# Designing a minibinder for a Viridibacillus winged helix-turn-helix protein

Target, a winged helix-turn-helix domain-containing protein from an unclassified Viridibacillus, possibly just one domain of it: MKKKIVYMNAGYIYLRILLPLKEFELLFLFATNCEQVFTRDHLLEKIWGLDYEGTERTVDMHIRKIRKSLESLAIPIEIQTLRNIGYRLGERHE

Starting design, a 73-residue minibinder: SREKIAFDFLLISISQAKQMLENKDYPKGHIQTAVRSLEYLEKNFPNSEEMKGPIVELKKLIEELIKKYKEAQ

The predicted pose of the binder on its target:
Amino acid sequence: MKKKIVYMNAGYIYLRILLPLKEFELLFLFATNCEQVFTRDHLLEKIWGLDYEGTERTVDMHIRKIRKSLESLAIPIEIQTLRNIGYRLGERHE
Amino acid sequence: SREKIAFDFLLISISQAKQMLENKDYPKGHIQTAVRSLEYLEKNFPNSEEMKGPIVELKKLIEELIKKYKEAQ
Repeated sequence: MKKKIVYMNAGYIYLRILLPLKEFELLFLFATNCEQVFTRDHLLEKIWGLDYEGTERTVDMHIRKIRKSLESLAIPIEIQTLRNIGYRLGERHE
Repeated sequence: SREKIAFDFLLISISQAKQMLENKDYPKGHIQTAVRSLEYLEKNFPNSEEMKGPIVELKKLIEELIKKYKEAQ
């Protein structure tokens, strides 16, 4: 535990991840509501607002970027797709 | 675990905000989210071993980021 903080902070931080603010906010929403399934419409409302004129495809594009970033960090978490339902953050399974 | 996931996000948020300041980017939202992540950990996991040491250090790093952000304005 304590060594992980040093590893993540001490000279290794410059680092393999830069997420734009929207993807970052989306990841925060997942990380503080772990195990909760969010539909694409729910994510659009929470992150982009009710007056967003784009499509649910925007959510899918942001999820893809987050997944790539999480893979680069070697952290045992992943965004899981629940087919025909939505997305959730969970622990990576073997 | 939920604590571990939130703790890892806090590390990511601090790391990204630091890198953004070094690149002369605008990390205000990222710093605000790091503060919210720290508050979430303090509220939901107040008795965890991370609260006794690692979180204290991360709190100092967030304060340092806020100071650097204000100086860059």

The site is largely hydrophobic. A target helix presents Phe24, Leu27, Phe28, Ala31 and Thr32, flanked by a loop running through Leu15 to Pro20 and by the segment around Ile75. The binder meets it mainly with helices 1 and 2. Every structure and binding outcome here comes from computation, and none from measurement.

## The face of helix 1

The first trial is D8Y, which is predicted to help binding. In helix 1, the binder's Asp8 forms a salt bridge with target Lys4 and touches Ile75. Tyrosine gives up the bridge but lies along target Ile75, Pro76 and Ile77, while binder Ile5 gains contact with target Gly90 and Glu91. Covering this nonpolar patch with a ring seems worth more than the charge pair. The variant becomes the running best.

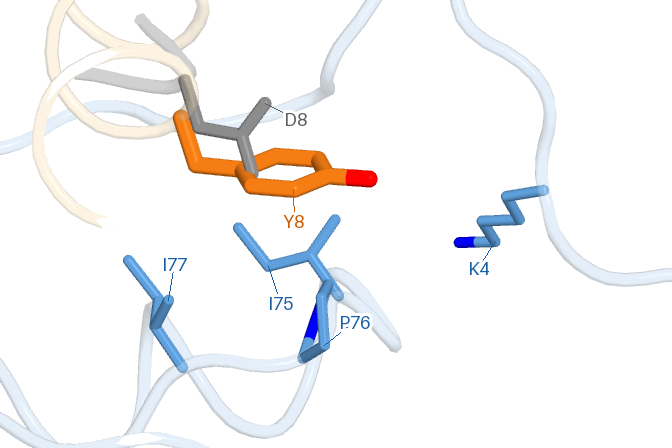
D8Y beside target Lys4, Ile75, Pro76 and Ile77, with the old side chain gray, the new one orange and target residues blue. These views use one predicted model apiece and draw its polar contacts as dashes; the discussion ignores those that don't recur across predictions.

With F9I/S15F, predicted binding weakens sharply. In the running best, binder Phe9 sits against target Phe24, Leu27, Phe28 and Ala31, and binder Ser15 hydrogen-bonds to the backbone of target Leu15. The variant cannot be placed reliably on the target. Losing the ring, crowding the loop or both could be responsible, and the pair is dropped.

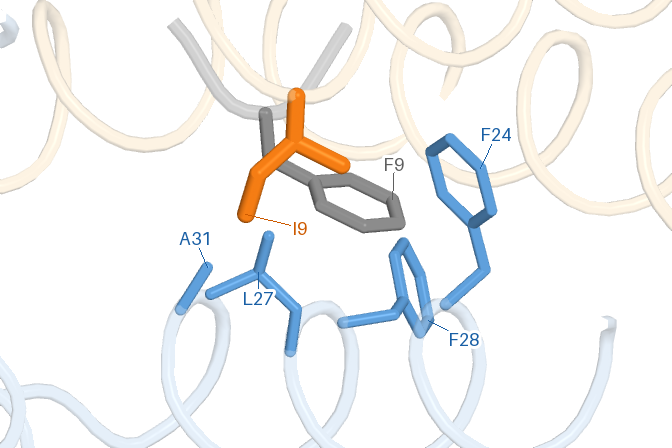
F9I with target Phe24, Leu27, Phe28 and Ala31.

For this binder, L11I/L61N is predicted to be about neutral. Isoleucine at binder position 11 keeps leucine's contact with target Ile13 and adds Leu15, a modest difference between similar side chains. Position 61, in helix 3, has no lasting hold on the target either way. Neither edit is kept.

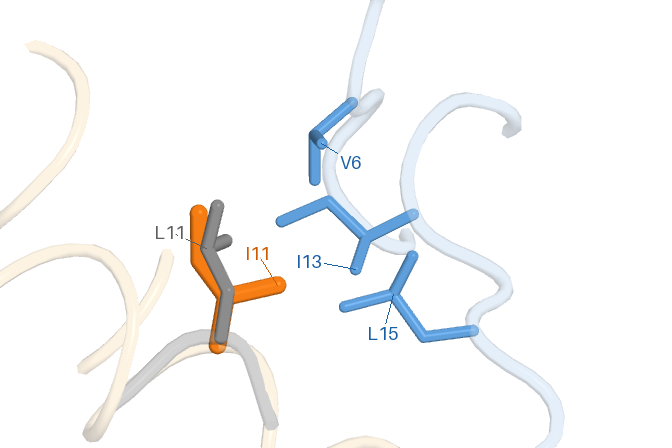
L11I with target Val6, Ile13 and Leu15.

## Around Phe28 and the flanking loops

In the modelled complex, S37L/L58S is an affinity-reducing change. Leucine at position 37 of binder helix 2 meets target Phe28, as serine does, while serine at 58 in helix 3 loses leucine's contact with target Met8. The binder settles differently, and its His30 leaves target Leu21. A polar residue at 58 might loosen the helical bundle, but the effects cannot be separated. The running best stands.

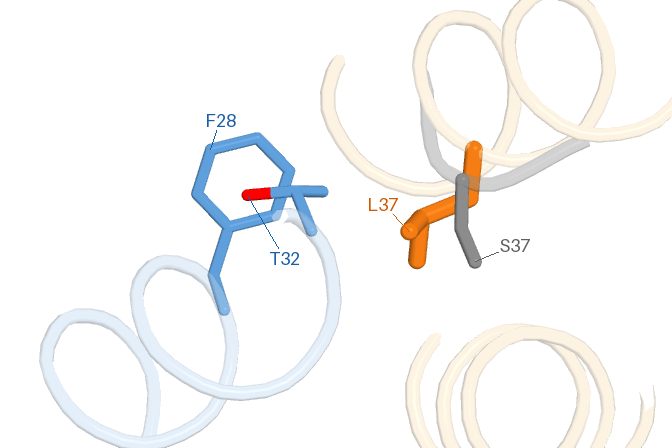
S37L with target Phe28 and Thr32.

Within the binder, Q19Y decreases predicted affinity. Its Gln19, in helix 1, touches target Leu18 and hydrogen-bonds to the backbone of Ile17. Tyrosine keeps only the Leu18 contact. Binder Met20 also reaches that leucine, but contacts with target Glu91, Leu21 and Met8 disappear elsewhere. The ring probably suits this loop less well than a flexible amide, and it is not kept.

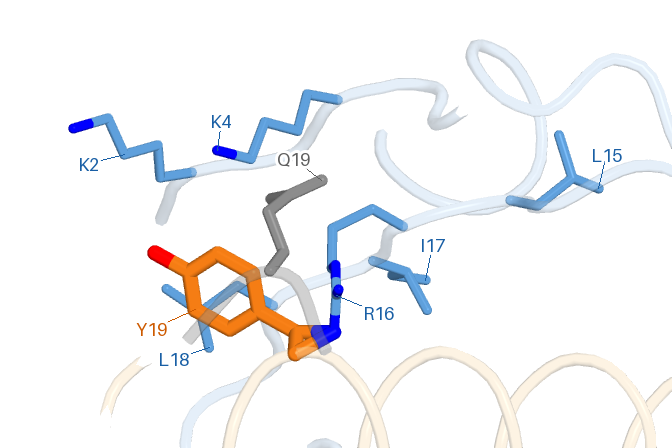
Q19Y with the target loop from Leu15 to Leu18.

Next comes T33I/L58F, which is expected to help binding. Binder Thr33, in helix 2, touches only target Phe28, whereas isoleucine spans Phe24, Glu25 and Phe28. Replacing a hydroxyl with more hydrocarbon plausibly suits this aromatic surface. Binder Phe58 loses the contact with target Met8, so any benefit from it is likely indirect, and binder Tyr40 loses a hydrogen bond to the backbone of target Thr32. Neither edit is tested alone, and both are carried forward.

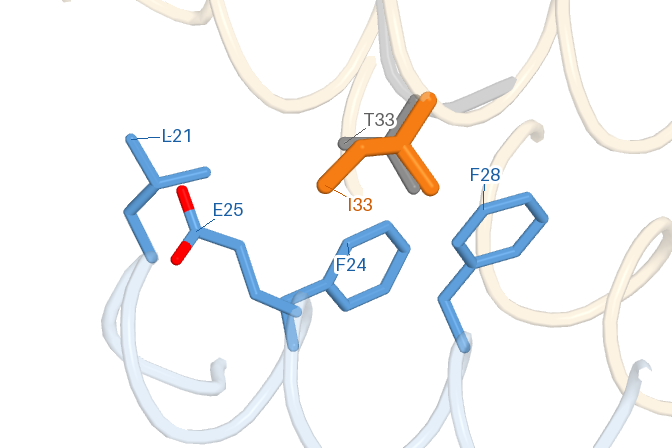
T33I with target Leu21, Phe24, Glu25 and Phe28.

With S1L/L11S, computed binding falls steeply. At the binder's N-terminus, Ser1 makes a backbone hydrogen bond to target Glu91, which leucine merely touches. Binder Ser11 trades leucine's contact with target Leu15 for a hydrogen bond to the Ile13 backbone. Binder Ile5 gains target Ile77 but loses Leu89, Gly90 and Glu91, suggesting that the start of helix 1 slips off that strand. Both edits are discarded.

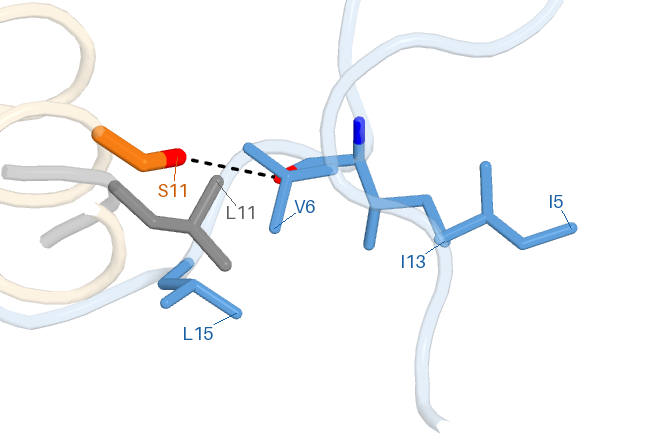
L11S with target Ile5, Val6, Ile13 and Leu15.

For this binder, Y8R/E50R is predicted to hinder binding severely. Its Tyr8 rests against target Lys3, Ile75, Pro76 and Ile77, while Glu50, in a binder loop, only grazes target Met1. The variant yields no trustworthy binding arrangement. Losing the ring and adding positive charge near the target's lysine-rich N-terminus are both plausible causes. The running best is unchanged.

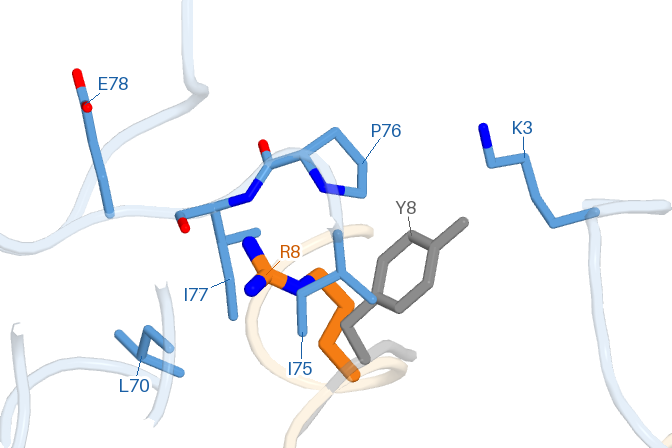
Y8R, laid onto the earlier design's pose, with target Lys3, Ile75, Pro76 and Ile77.

For the complex, G29K/S37F is predicted to be an affinity-enhancing change. Both edits lie in binder helix 2. Lys29 rests on target Leu21, which glycine hardly reaches, and Phe37 adds target Thr32 to serine's Phe28 contact. The binder repositions: its Ser15 gains a hydrogen bond to the target Ile17 backbone, and its Gln19 and Glu22 engage target Arg16, the latter through a salt bridge. Smaller contacts lapse, including binder Ser13 with target Phe24. Fuller coverage by helix 2 may seat the whole binder better, and the pair joins the running best.

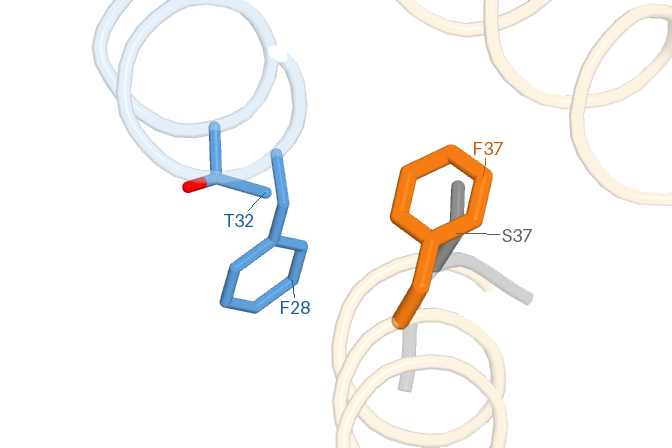
S37F with target Phe28 and Thr32.

## Helix 3 and the surface around Phe24

Within the binder, G53A leaves predicted affinity about the same. Glycine and alanine at this helix 3 position both just brush target Tyr12, so the extra methyl appears to find little to bind. Glycine stays.

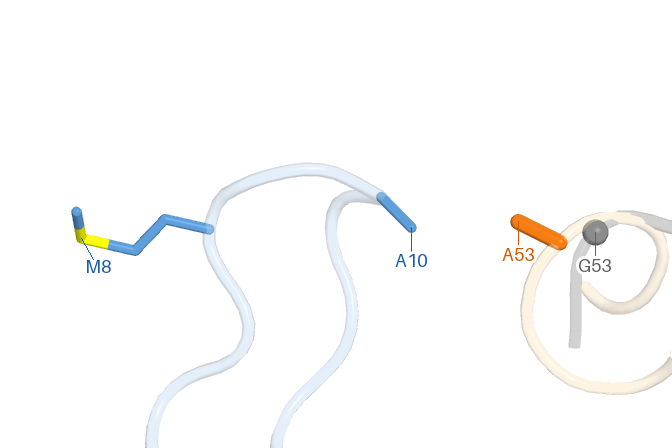
G53A with target Met8 and Ala10.

Now consider Q16Y/Y40R, which is predicted to hurt binding badly. Binder Gln16, in helix 1, touches target Leu18, Leu19 and Phe24 and hydrogen-bonds to the Leu19 backbone. Tyrosine reaches target Ile17 but loses Phe24 and the hydrogen bond, and binder Ser15 loses its bond to Ile17. In helix 2, Arg40 touches target Thr32 as tyrosine does. The contacts point toward position 16, without isolating it. Neither edit is kept.

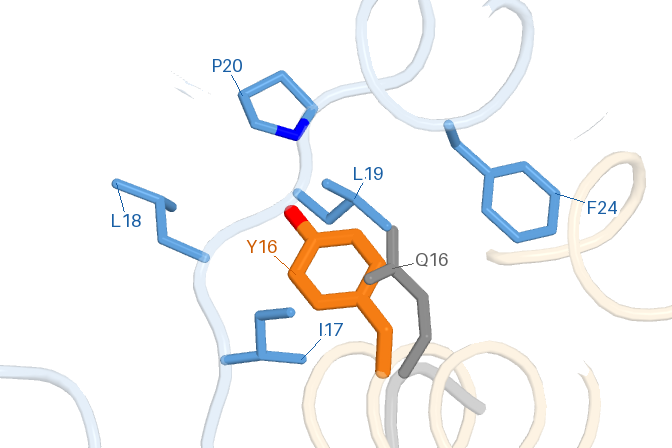
Q16Y with target Ile17, Leu18, Leu19, Pro20 and Phe24.

With F7L, predicted binding holds steady. Neither side chain at this helix 1 position makes persistent contact with the target. Binder Leu11 and Pro54 lose touch with target Leu15 and Tyr12 respectively, at no evident cost. Phenylalanine remains.

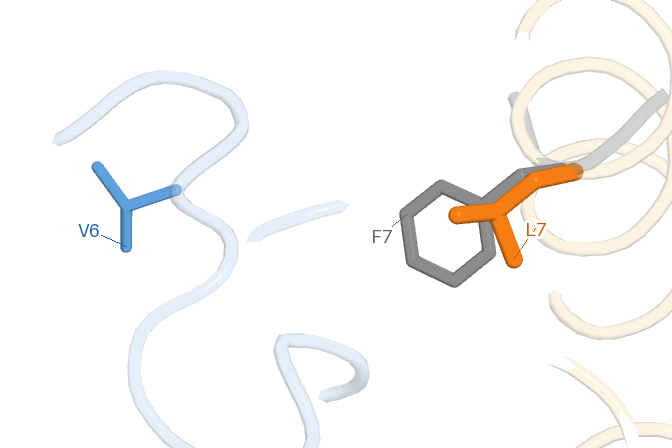
F7L with target Val6.

For this binder, F9L/A34R is expected to hinder binding. Leucine at position 9 retains target Phe24 and Leu27 but no longer reaches Phe28 or Ala31. In helix 2, Arg34 contacts target Phe24, which alanine only skims. Binder Ser15 also loses its bond to target Ile17. Both replacements of Phe9 fare poorly, suggesting that this hollow favors the ring, though each comes with a second edit. The pair is dropped.

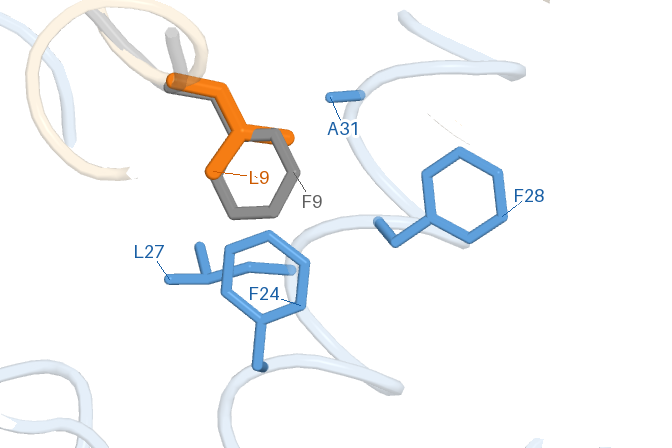
F9L with target Phe24, Leu27, Phe28 and Ala31.

In the modelled complex, S13L is an affinity-neutral change. Leucine in helix 1 makes fuller contact with target Phe24 than serine does, while binder Gln19 loses target Leu18. The two may offset each other, or Phe24 may already be well covered. Serine stays.

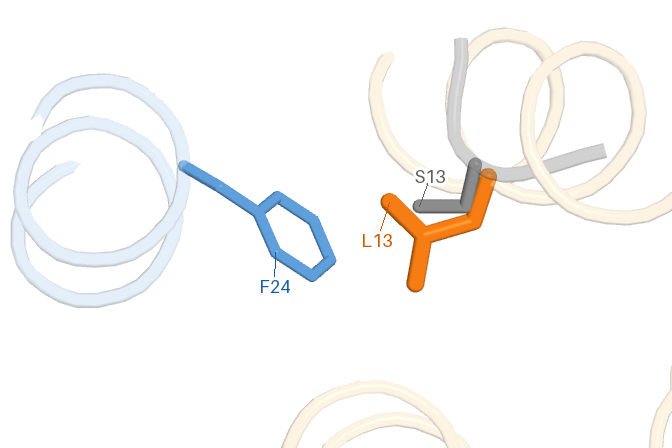
S13L with target Phe24.

Within the binder, E57I makes little difference to computed affinity. Glutamate in helix 3 lightly touches target Met8 and Tyr12, and isoleucine rests against Met8. Extra nonpolar contact at this edge appears to bring little, and the edit is not adopted.

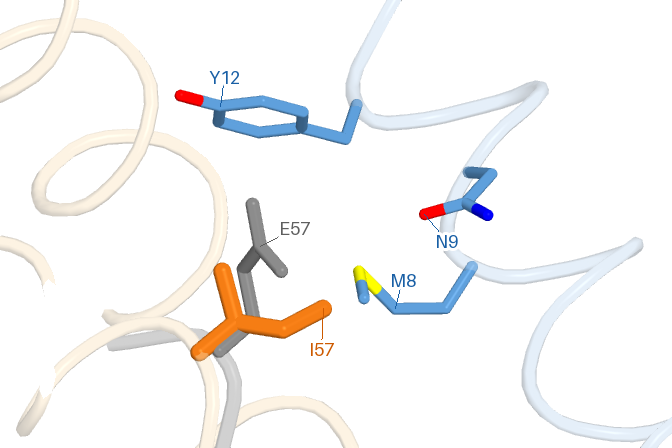
E57I with target Met8, Asn9 and Tyr12.

## The rim, from Leu15 to Cys34

Turning to L11N, the prediction is essentially no change in binding. Binder Leu11 touches target Tyr12 and Leu15, whereas asparagine touches Ile13 and Leu15. Since both isoleucine and asparagine are tolerated, position 11 seems not to require a hydrophobic residue. That casts suspicion on S1L in the earlier pair, although serine at 11 may simply be too small. Leucine remains.

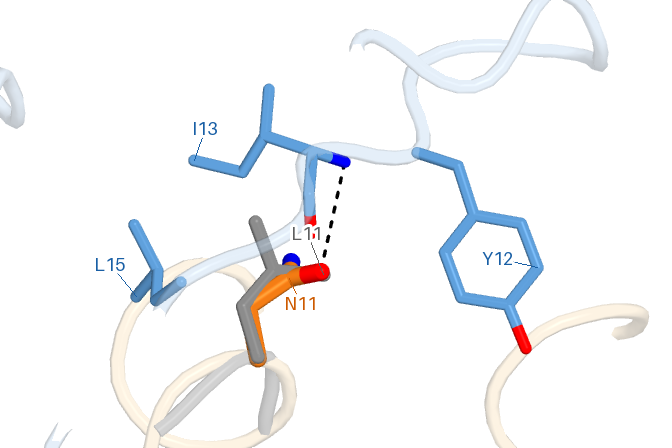
L11N with target Tyr12, Ile13 and Leu15.

With R2E, modelled binding stays level. Both side chains, at the start of binder helix 1, touch target Cys34, and neither forms a salt bridge with the target, which probably explains why reversing the charge matters so little. Arginine is retained.

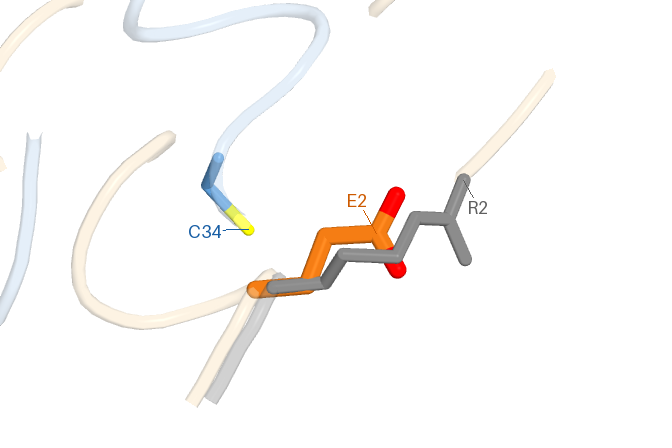
R2E with target Cys34.

For this binder, S15L/P54V is neutral in the predictions. Its Ser15 hydrogen-bonds to the backbone of target Leu15 and Ile17, and leucine replaces those bonds with nonpolar contact to Ile17. Valine at 54, in helix 3, loses proline's contact with target Tyr12. Binder Gln19 also loses its bond to target Ile17, so that bond alone may not explain the Q19Y result. The contacts do not clearly show why these losses cost so little. Neither edit is carried forward.

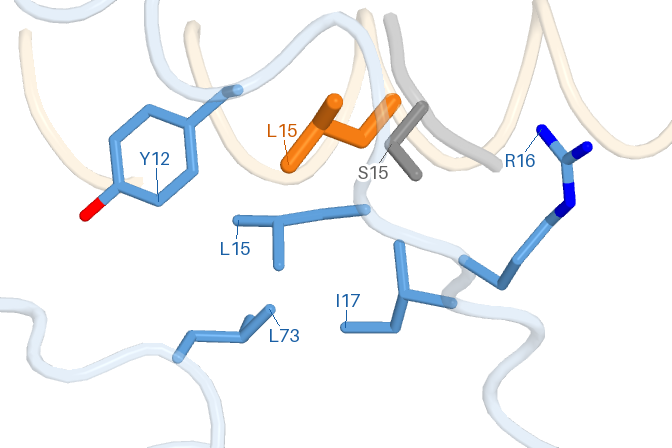
S15L with target Tyr12, Leu15, Arg16, Ile17 and Leu73.

For the complex, K29E is predicted to be affinity-neutral. Glutamate in binder helix 2 lies against target Leu21 just as lysine does, suggesting that the contact uses the side chain's hydrocarbon stem rather than its charge. Lysine stays.

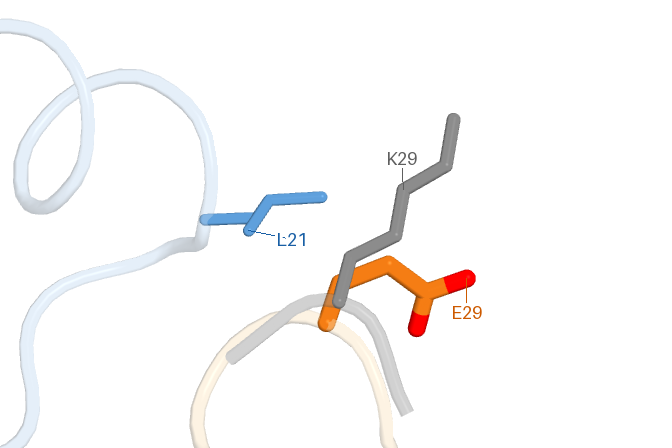
K29E with target Leu21.

## What this target wants

The best design overall carries D8Y/G29K/T33I/S37F/L58F. It is predicted to bind far better than the start, with a confidently modelled interface.

Final design: SREKIAFYFLLISISQAKQMLENKDYPKKHIQIAVRFLEYLEKNFPNSEEMKGPIVEFKKLIEELIKKYKEAQ

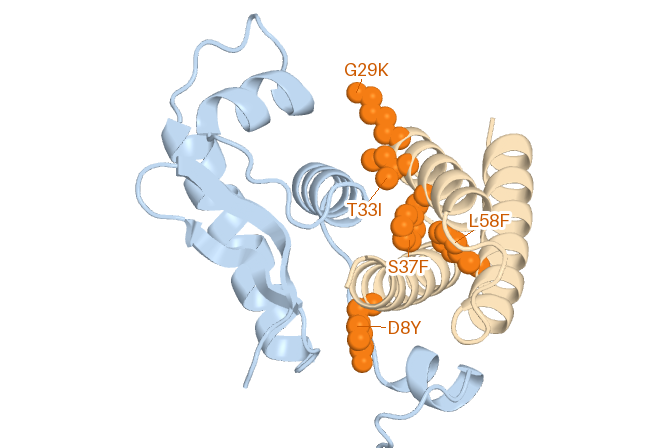
The final complex, with the target pale blue, the binder pale orange and side chains that differ from the start as orange spheres.

The predictions favor a broad nonpolar face on binder helices 1 and 2. The clearest gain is tyrosine at position 8, over target Ile75 to Ile77. Evidence from paired edits supports phenylalanine at 9, isoleucine at 33 and phenylalanine at 37, all gathered around target Phe28. Binder Ile5 and Ile12 add hydrophobic contacts but are never varied.

Along the target loop from Leu15 to Leu19, the predictions favor slender polar side chains, especially binder Gln16 and Gln19, which bond to its backbone. The untested binder His30 does likewise, and Glu22 pairs with target Arg16. Binder positions 2 and 29 accept either charge, while the substitutions at 7, 13, 53 and 57 change little.

The predictions argue against aromatic rings at binder positions 15, 16 and 19, aliphatic replacements for Phe9, arginine near the target's N-terminal lysines, and edits that pull binder Ser1 and Ile5 off the strand ending at target Glu91. Of these warnings, only the one at position 19 rests on an edit tested alone.